The target is an HPt domain-containing protein from Bacteriovoracales.

Target sequence: MGKIIDHAQLNEAVDNDQDVIDVIAQTYLDTYEELYSALKNAYDEKAPDELSRAAHTLKGAISMFFNEALANELQKLEIEAKEGKIRIEASDIEQIKDTLDMLATELKELISDN

Starting binder sequence: QAVLSARTLKEAFNEIRKYAEKNPDVDSDVEKKFKKFFDKLFDNIDDDDDDYSYMFQIIMERLLYVFIKKVAPGNKKLKKKLEDMFDELRRQ

In silico complex, binder last:
């Protein structure tokens, strides 16, 4: 499908090294649910400092896949939360999860079978 | 396992890479390729970024093993030395 990952930028950044792709993809698969849980918990608790940190962390985690829309959304959330503002709604948090799940599906397709 | 500051992680990787670069058994093309890639990764985080994801630290640790495997295949002494350097720097 390739709708979440910018494959051209990813492959250029890693010089088409499959071992590197496997590492970044598998690490995302191993960790993204925990990163999302931190974001969700901070949102549910209405804790702006924790929400800002969780958004920043998640933005960093997805940066290697060059999805500008998701990165911009997380950056906006991070900046607003740093100012003590939680302007997004619960449905927006759930849609972030859906996007992260779609990214996970795309990354599973990139990992080599050996 | 403590999460390292971005500066400490960058310093640890650079010391390990420079040590490997000095070894005549090291494939310089592989070393340069990994330097270029790691420089791109580190461009995404500031030295003062204490909130970078622990996912990034896990990536760097896993990539260290890929780097070691590729830079001097079959050199067990160099591999162990590079791994020991990272473990020592990680302990602060």

All structures and changes in binding reported here are computed predictions, not measurements.

## Mutant 1: M55V

In our computational screen, M55V is predicted to leave binding essentially unchanged. M55, in binder helix 3, lies against target T27, Y28, T31, L35 and A61. The shorter valine keeps only L35 and A61, so methionine's full reach appears dispensable. The starting design remains the reference, the best design so far.

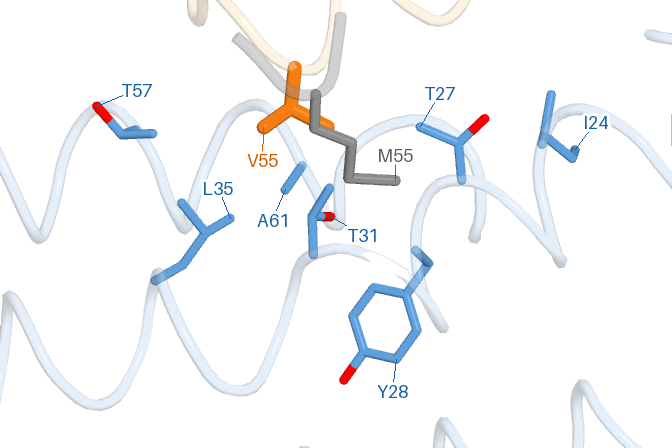
M55V near target Y28, T31, L35 and A61, with the old side chain gray, the new one orange and target residues blue. Each close-up shows one of several predicted models, with close polar atoms joined by dashes; the description keeps to bonds found in a majority of the models.

## Mutant 2: M55Q

For the M55Q variant, binding to the target probably stays about the same. Glutamine is similar to methionine in length but polar, and it touches only target T27 and A61. Together with the valine result, this suggests that position 55 tolerates differences in both size and polarity. M55 stays.

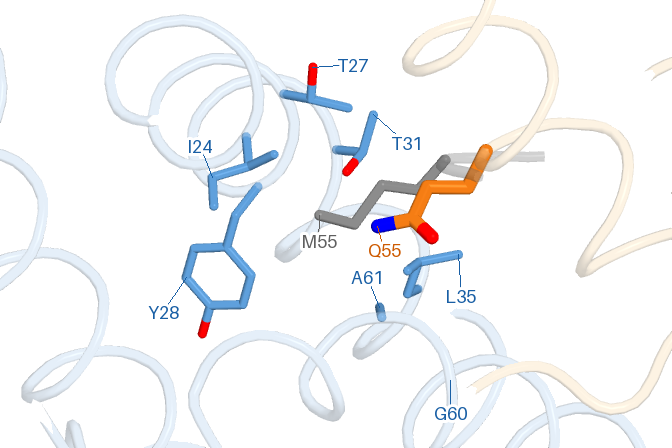
M55Q with target T27, Y28, T31, L35 and A61.

## Mutant 3: I59L

Note: I59L is expected to strengthen the complex with the target. In binder helix 3, I59 contacts target I24, T27 and M64. Leucine keeps I24 and T27 and trades M64 for V23, while binder K69 gains a salt bridge to target D19. Branching farther from the backbone may fit this largely hydrophobic surface better, and leucine generally suits helices. This mutant becomes the reference.

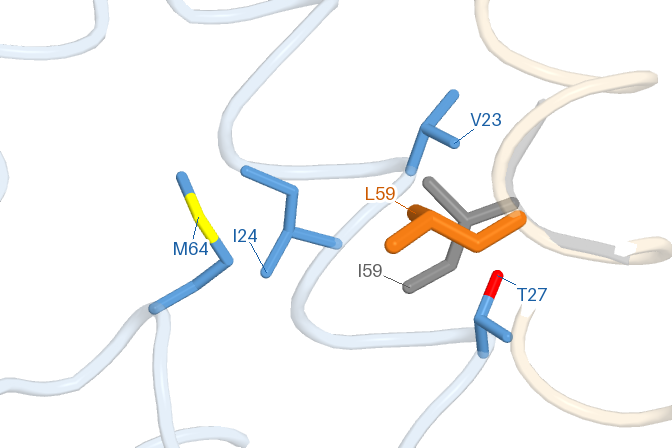
I59L with target V23, I24, T27 and M64.

## Mutant 4: F37I

F37I may make the binder bind the target more tightly than the reference does, according to the prediction. F37, in binder helix 2, rests on target A13, V14 and V20, and isoleucine retains just V14 and V20. Elsewhere, binder N44 gains a hydrogen bond to target S63 and binder Y54 meets target T31, though the K69 salt bridge disappears. Removing the ring may let the helices settle better against the target. The reference now carries I59L and F37I.

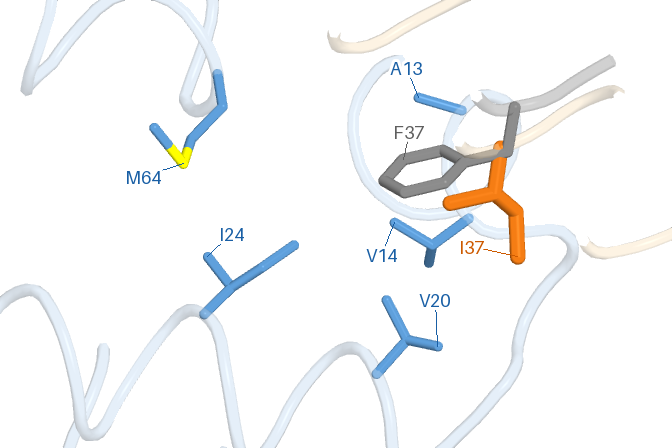
F37I with target A13, V14, V20, I24 and M64.

## Mutant 5: K33S

Our screen predicts little change in binding for K33S. K33, in binder helix 2, touches D15 and forms a salt bridge with D17, both in an acidic target loop. Serine replaces these with a hydrogen bond to D15, which may be compensation enough. The reference keeps K33.

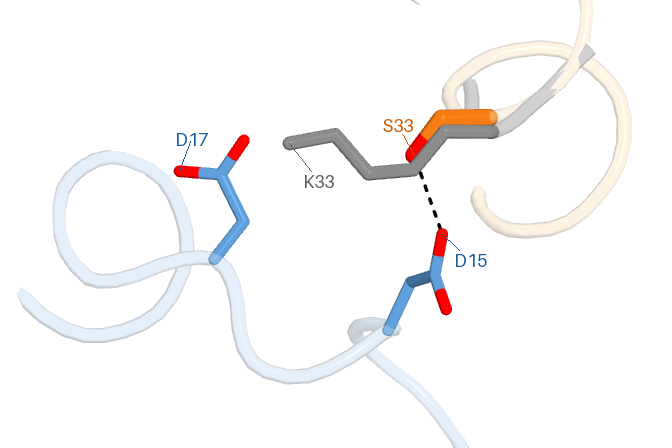
K33S with target D15 and D17.

## Mutant 6: L63W

With L63W, predicted binding persists at about the same level. L63, in binder helix 3, covers target V20 and V23, whereas tryptophan touches only V20. Binder L41 gains target V14 and the K69 salt bridge to target D19 returns, but binder N44 loses target S63 and binder M55 loses target M64. A larger hydrophobic group seems to be accommodated without net benefit, and L63 stays.

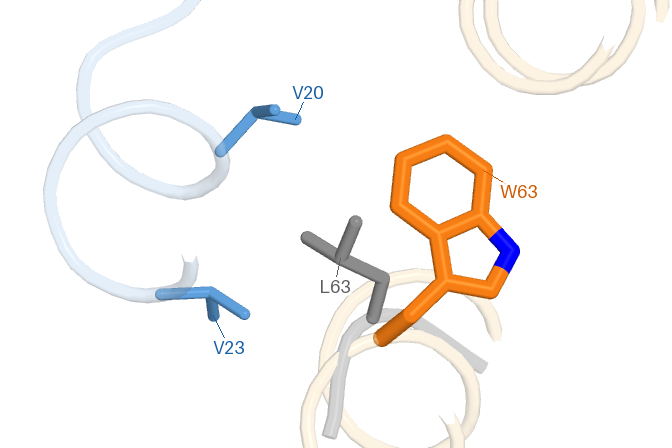
L63W with target V20 and V23.

## Mutant 7: I37Y

I37Y is expected to weaken the complex. Tyrosine keeps isoleucine's contacts with target V14 and V20 and adds a hydrogen bond to the V14 backbone. However, binder K33 loses its salt bridge to target D17, and binder N44 its bond to target S63. As with the original phenylalanine, an aromatic ring may be too bulky for the neighbors to sit well. I37 is retained.

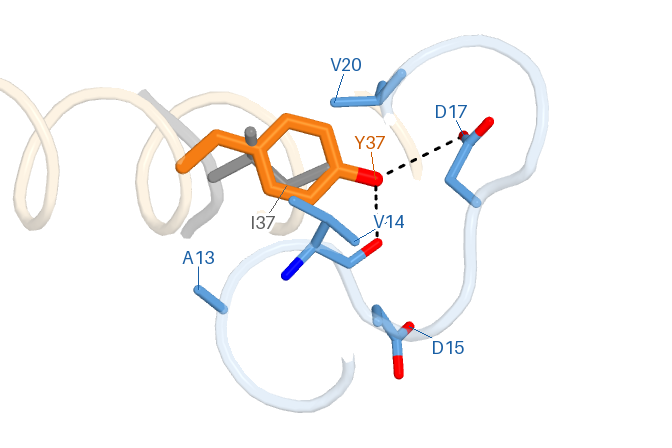
I37Y with target A13, V14, D15, D17 and V20.

## Mutant 8: K40L

In the model, K40L leaves the binder about as potent at binding as the reference. K40, in binder helix 2, leans on target A13, and leucine does the same without finding a new partner. Binder M55 also slips off target M64. Lysine's charge appears unnecessary here, but removing it brings no gain, so the edit is dropped.

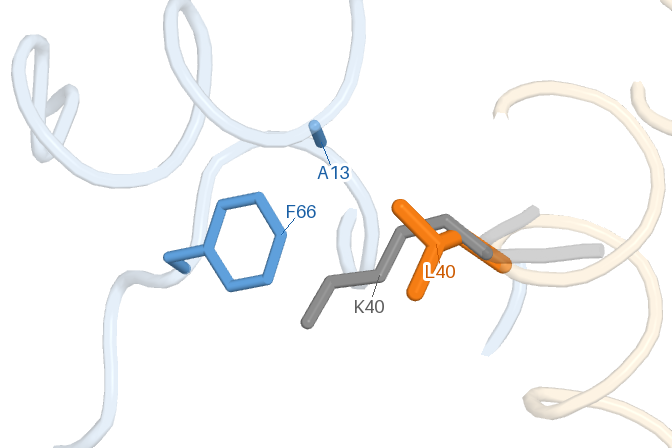
K40L with target A13 and F66.

## Mutant 9: S53W

In the screen, S53W is predicted to weaken binding. S53, in the binder loop before helix 3, only grazes target L35, T57 and A61, and tryptophan finds no stable contact. Binder L41 gains target M64, but binder Y54 loses target T31 and its hydrogen bond to target E34, and binder N44 loses target S63. The large ring may disturb the loop and the start of the helix. S53 stays.

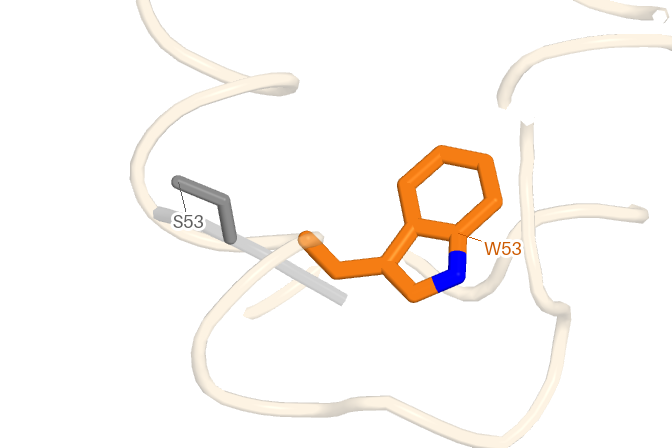
S53W, with the old binder laid onto the new pose and no target residue close enough to be drawn.

## Mutant 10: K70H

For the K70H variant, binding probably holds steady. K70, in binder helix 3, forms salt bridges with target D17 and D19. Histidine, shorter and mostly neutral, instead touches D19 and hydrogen bonds to it. Other contacts shuffle: binder I37, L41 and Y52 gain target D15, I24 and G60, respectively, while binder K33, N44 and Y54 lose target D15, S63 and L35. These changes may roughly cancel, and the reference keeps K70.

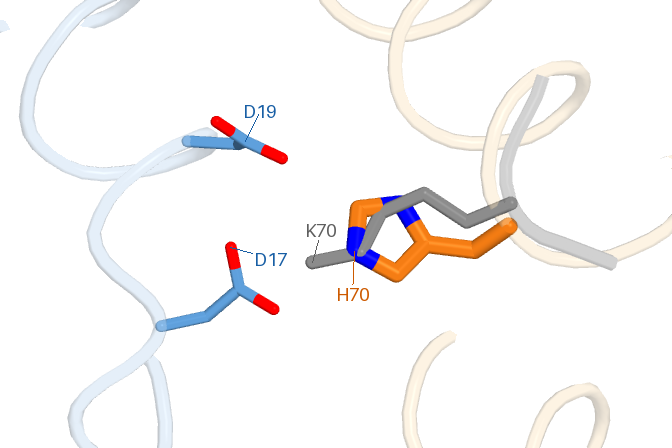
K70H with target D17 and D19.

## Mutant 11: I37L

Note: I37L is expected to leave the complex about as strong as before. Leucine contacts target V14 and V20 just as isoleucine does. Position 37 thus seems to prefer a medium aliphatic side chain to a ring, wherever the branch falls. I37 remains.

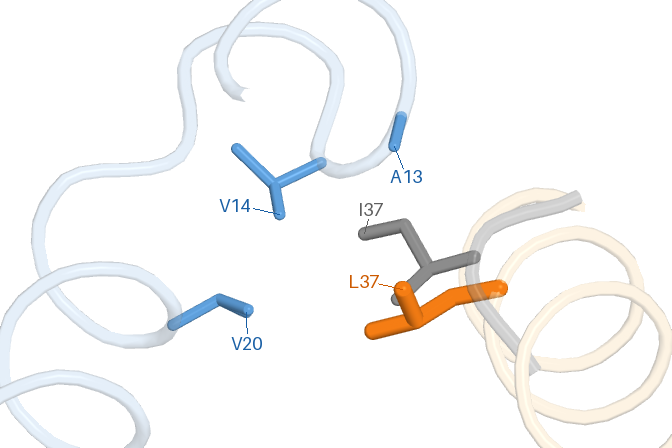
I37L with target A13, V14 and V20.

## Mutant 12: L63K

L63K may render the binder far less potent than the reference in predicted binding. Leucine lies on target V20 and V23, but with lysine the binder cannot be placed reliably, so its new contacts are unknown. Since tryptophan is tolerated, a likely cause is the cost of burying a charge against these valines. The edit is discarded.

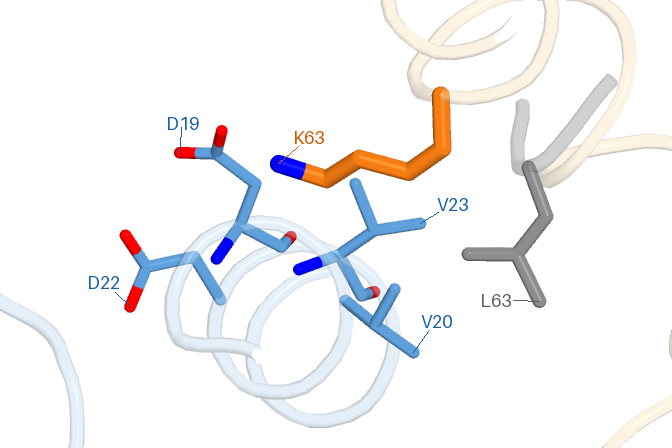
L63K laid onto the earlier design's pose, with target D19, V20, D22 and V23.

## Mutant 13: F34P

Our screen predicts much weaker binding for F34P. F34, in binder helix 2, rests on target V20, while proline makes no lasting contact. Binder F67 now touches V20, but the hydrogen bonds from binder N44 and D49 to target S63 and H56 are gone. Proline lacks the backbone NH that a helix needs, so distortion may add to the loss of the ring; this mutant cannot separate those effects. F34 stays.

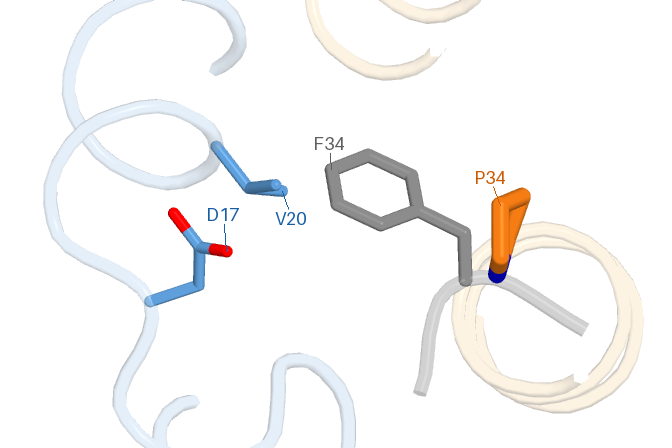
F34P with target D17 and V20.

## Mutant 14: L41N

With L41N, predicted binding deteriorates. L41, in binder helix 2, just brushes target M64. Asparagine contacts M64 and hydrogen bonds to the target A13 backbone, while binder K36 and K40 gain salt bridges to target D15 and E12. Against this, binder N44 loses target S63, and binder Y54 loses target L35 and its bond to target E34. The contacts give no clear explanation, though a polar amide may be poorly suited to these hydrophobic surroundings. L41 is kept.

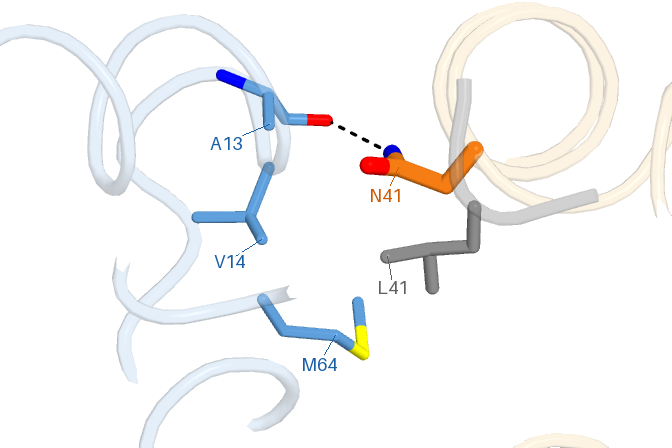
L41N with target A13, V14 and M64.

## Mutant 15: Y54L

Y54L is expected to leave the strength of the complex largely unchanged. Y54, early in binder helix 3, spreads over target T31, E34 and L35 and hydrogen bonds to E34. Leucine holds none of these steadily, and binder N44 loses target S63 too. These interactions apparently contribute little, so their loss alone is unlikely to explain the S53W and L41N results. The reference keeps Y54.

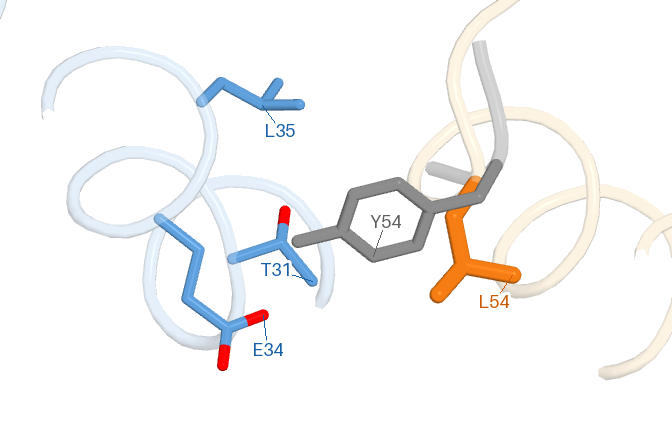
Y54L with target T31, E34 and L35.

## Mutant 16: K40F

K40F may give the binder a higher predicted affinity than the reference. Lysine touches only target A13, whereas phenylalanine extends to target M64 and F66 as well. Binder K36 gains a hydrogen bond to the target E12 backbone and a salt bridge to target D15, and binder L41 gains target M64 as binder M55 loses it. Because leucine brings no gain here, the benefit probably comes from the ring's reach across this hydrophobic patch. This mutant becomes the reference.

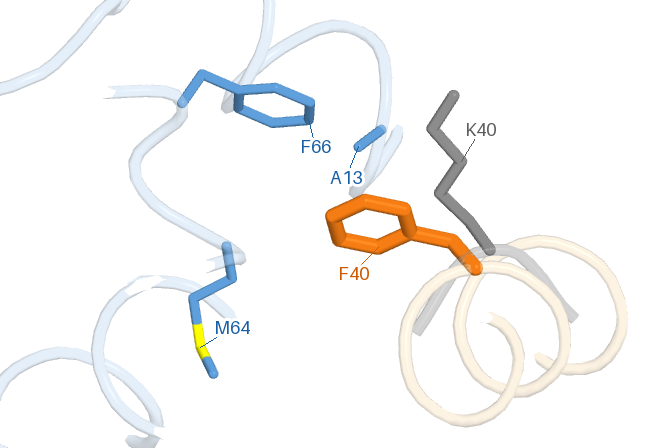
K40F with target A13, M64 and F66.

## What the predictions favor

The best design carries F37I, K40F and I59L. It is predicted to bind far better than the starting design, with a confidently modelled interface.

Final binder sequence: QAVLSARTLKEAFNEIRKYAEKNPDVDSDVEKKFKKIFDFLFDNIDDDDDDYSYMFQILMERLLYVFIKKVAPGNKKLKKKLEDMFDELRRQ

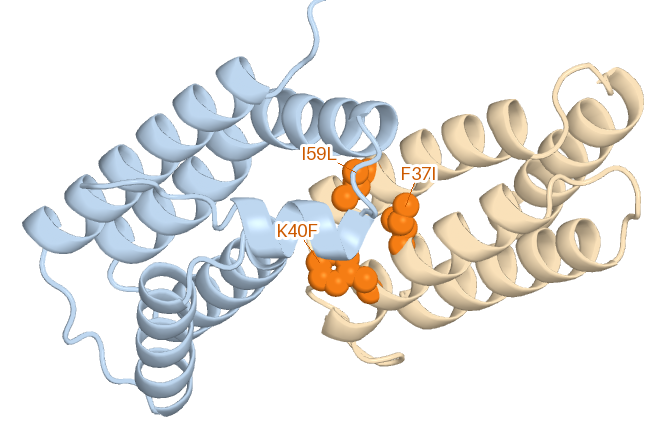
The whole final complex, with the target pale blue, the binder pale orange and side chains that differ from the start as orange spheres.

The predictions favor a hydrophobic face on binder helices 2 and 3, sized to fit each site. Position 37 does best with isoleucine or leucine against target V14 and V20, and position 40 with phenylalanine spanning target A13, M64 and F66. Leucine suits position 59 over target V23, I24 and T27. Position 63 appears to need a hydrophobic side chain on target V20 and V23, and F34 and L41 are worth keeping beside target V20 and M64.

Around this face, binder K33, K36 and K70 pair with the target's acidic E12, D15, D17 and D19, although serine at 33 or histidine at 70 serves about equally well. Positions 54 and 55 also tolerate the replacements tried. Binder D49, D51, I58 and R62 contact the target in both the starting and final designs, but their importance is untested.

The predictions argue most strongly against lysine at binder position 63 and proline at 34, and also against aromatic rings at 37, asparagine at 41 and tryptophan at loop position 53. An extra hydrogen bond or salt bridge does not appear to make up for a side chain that fits its surroundings poorly.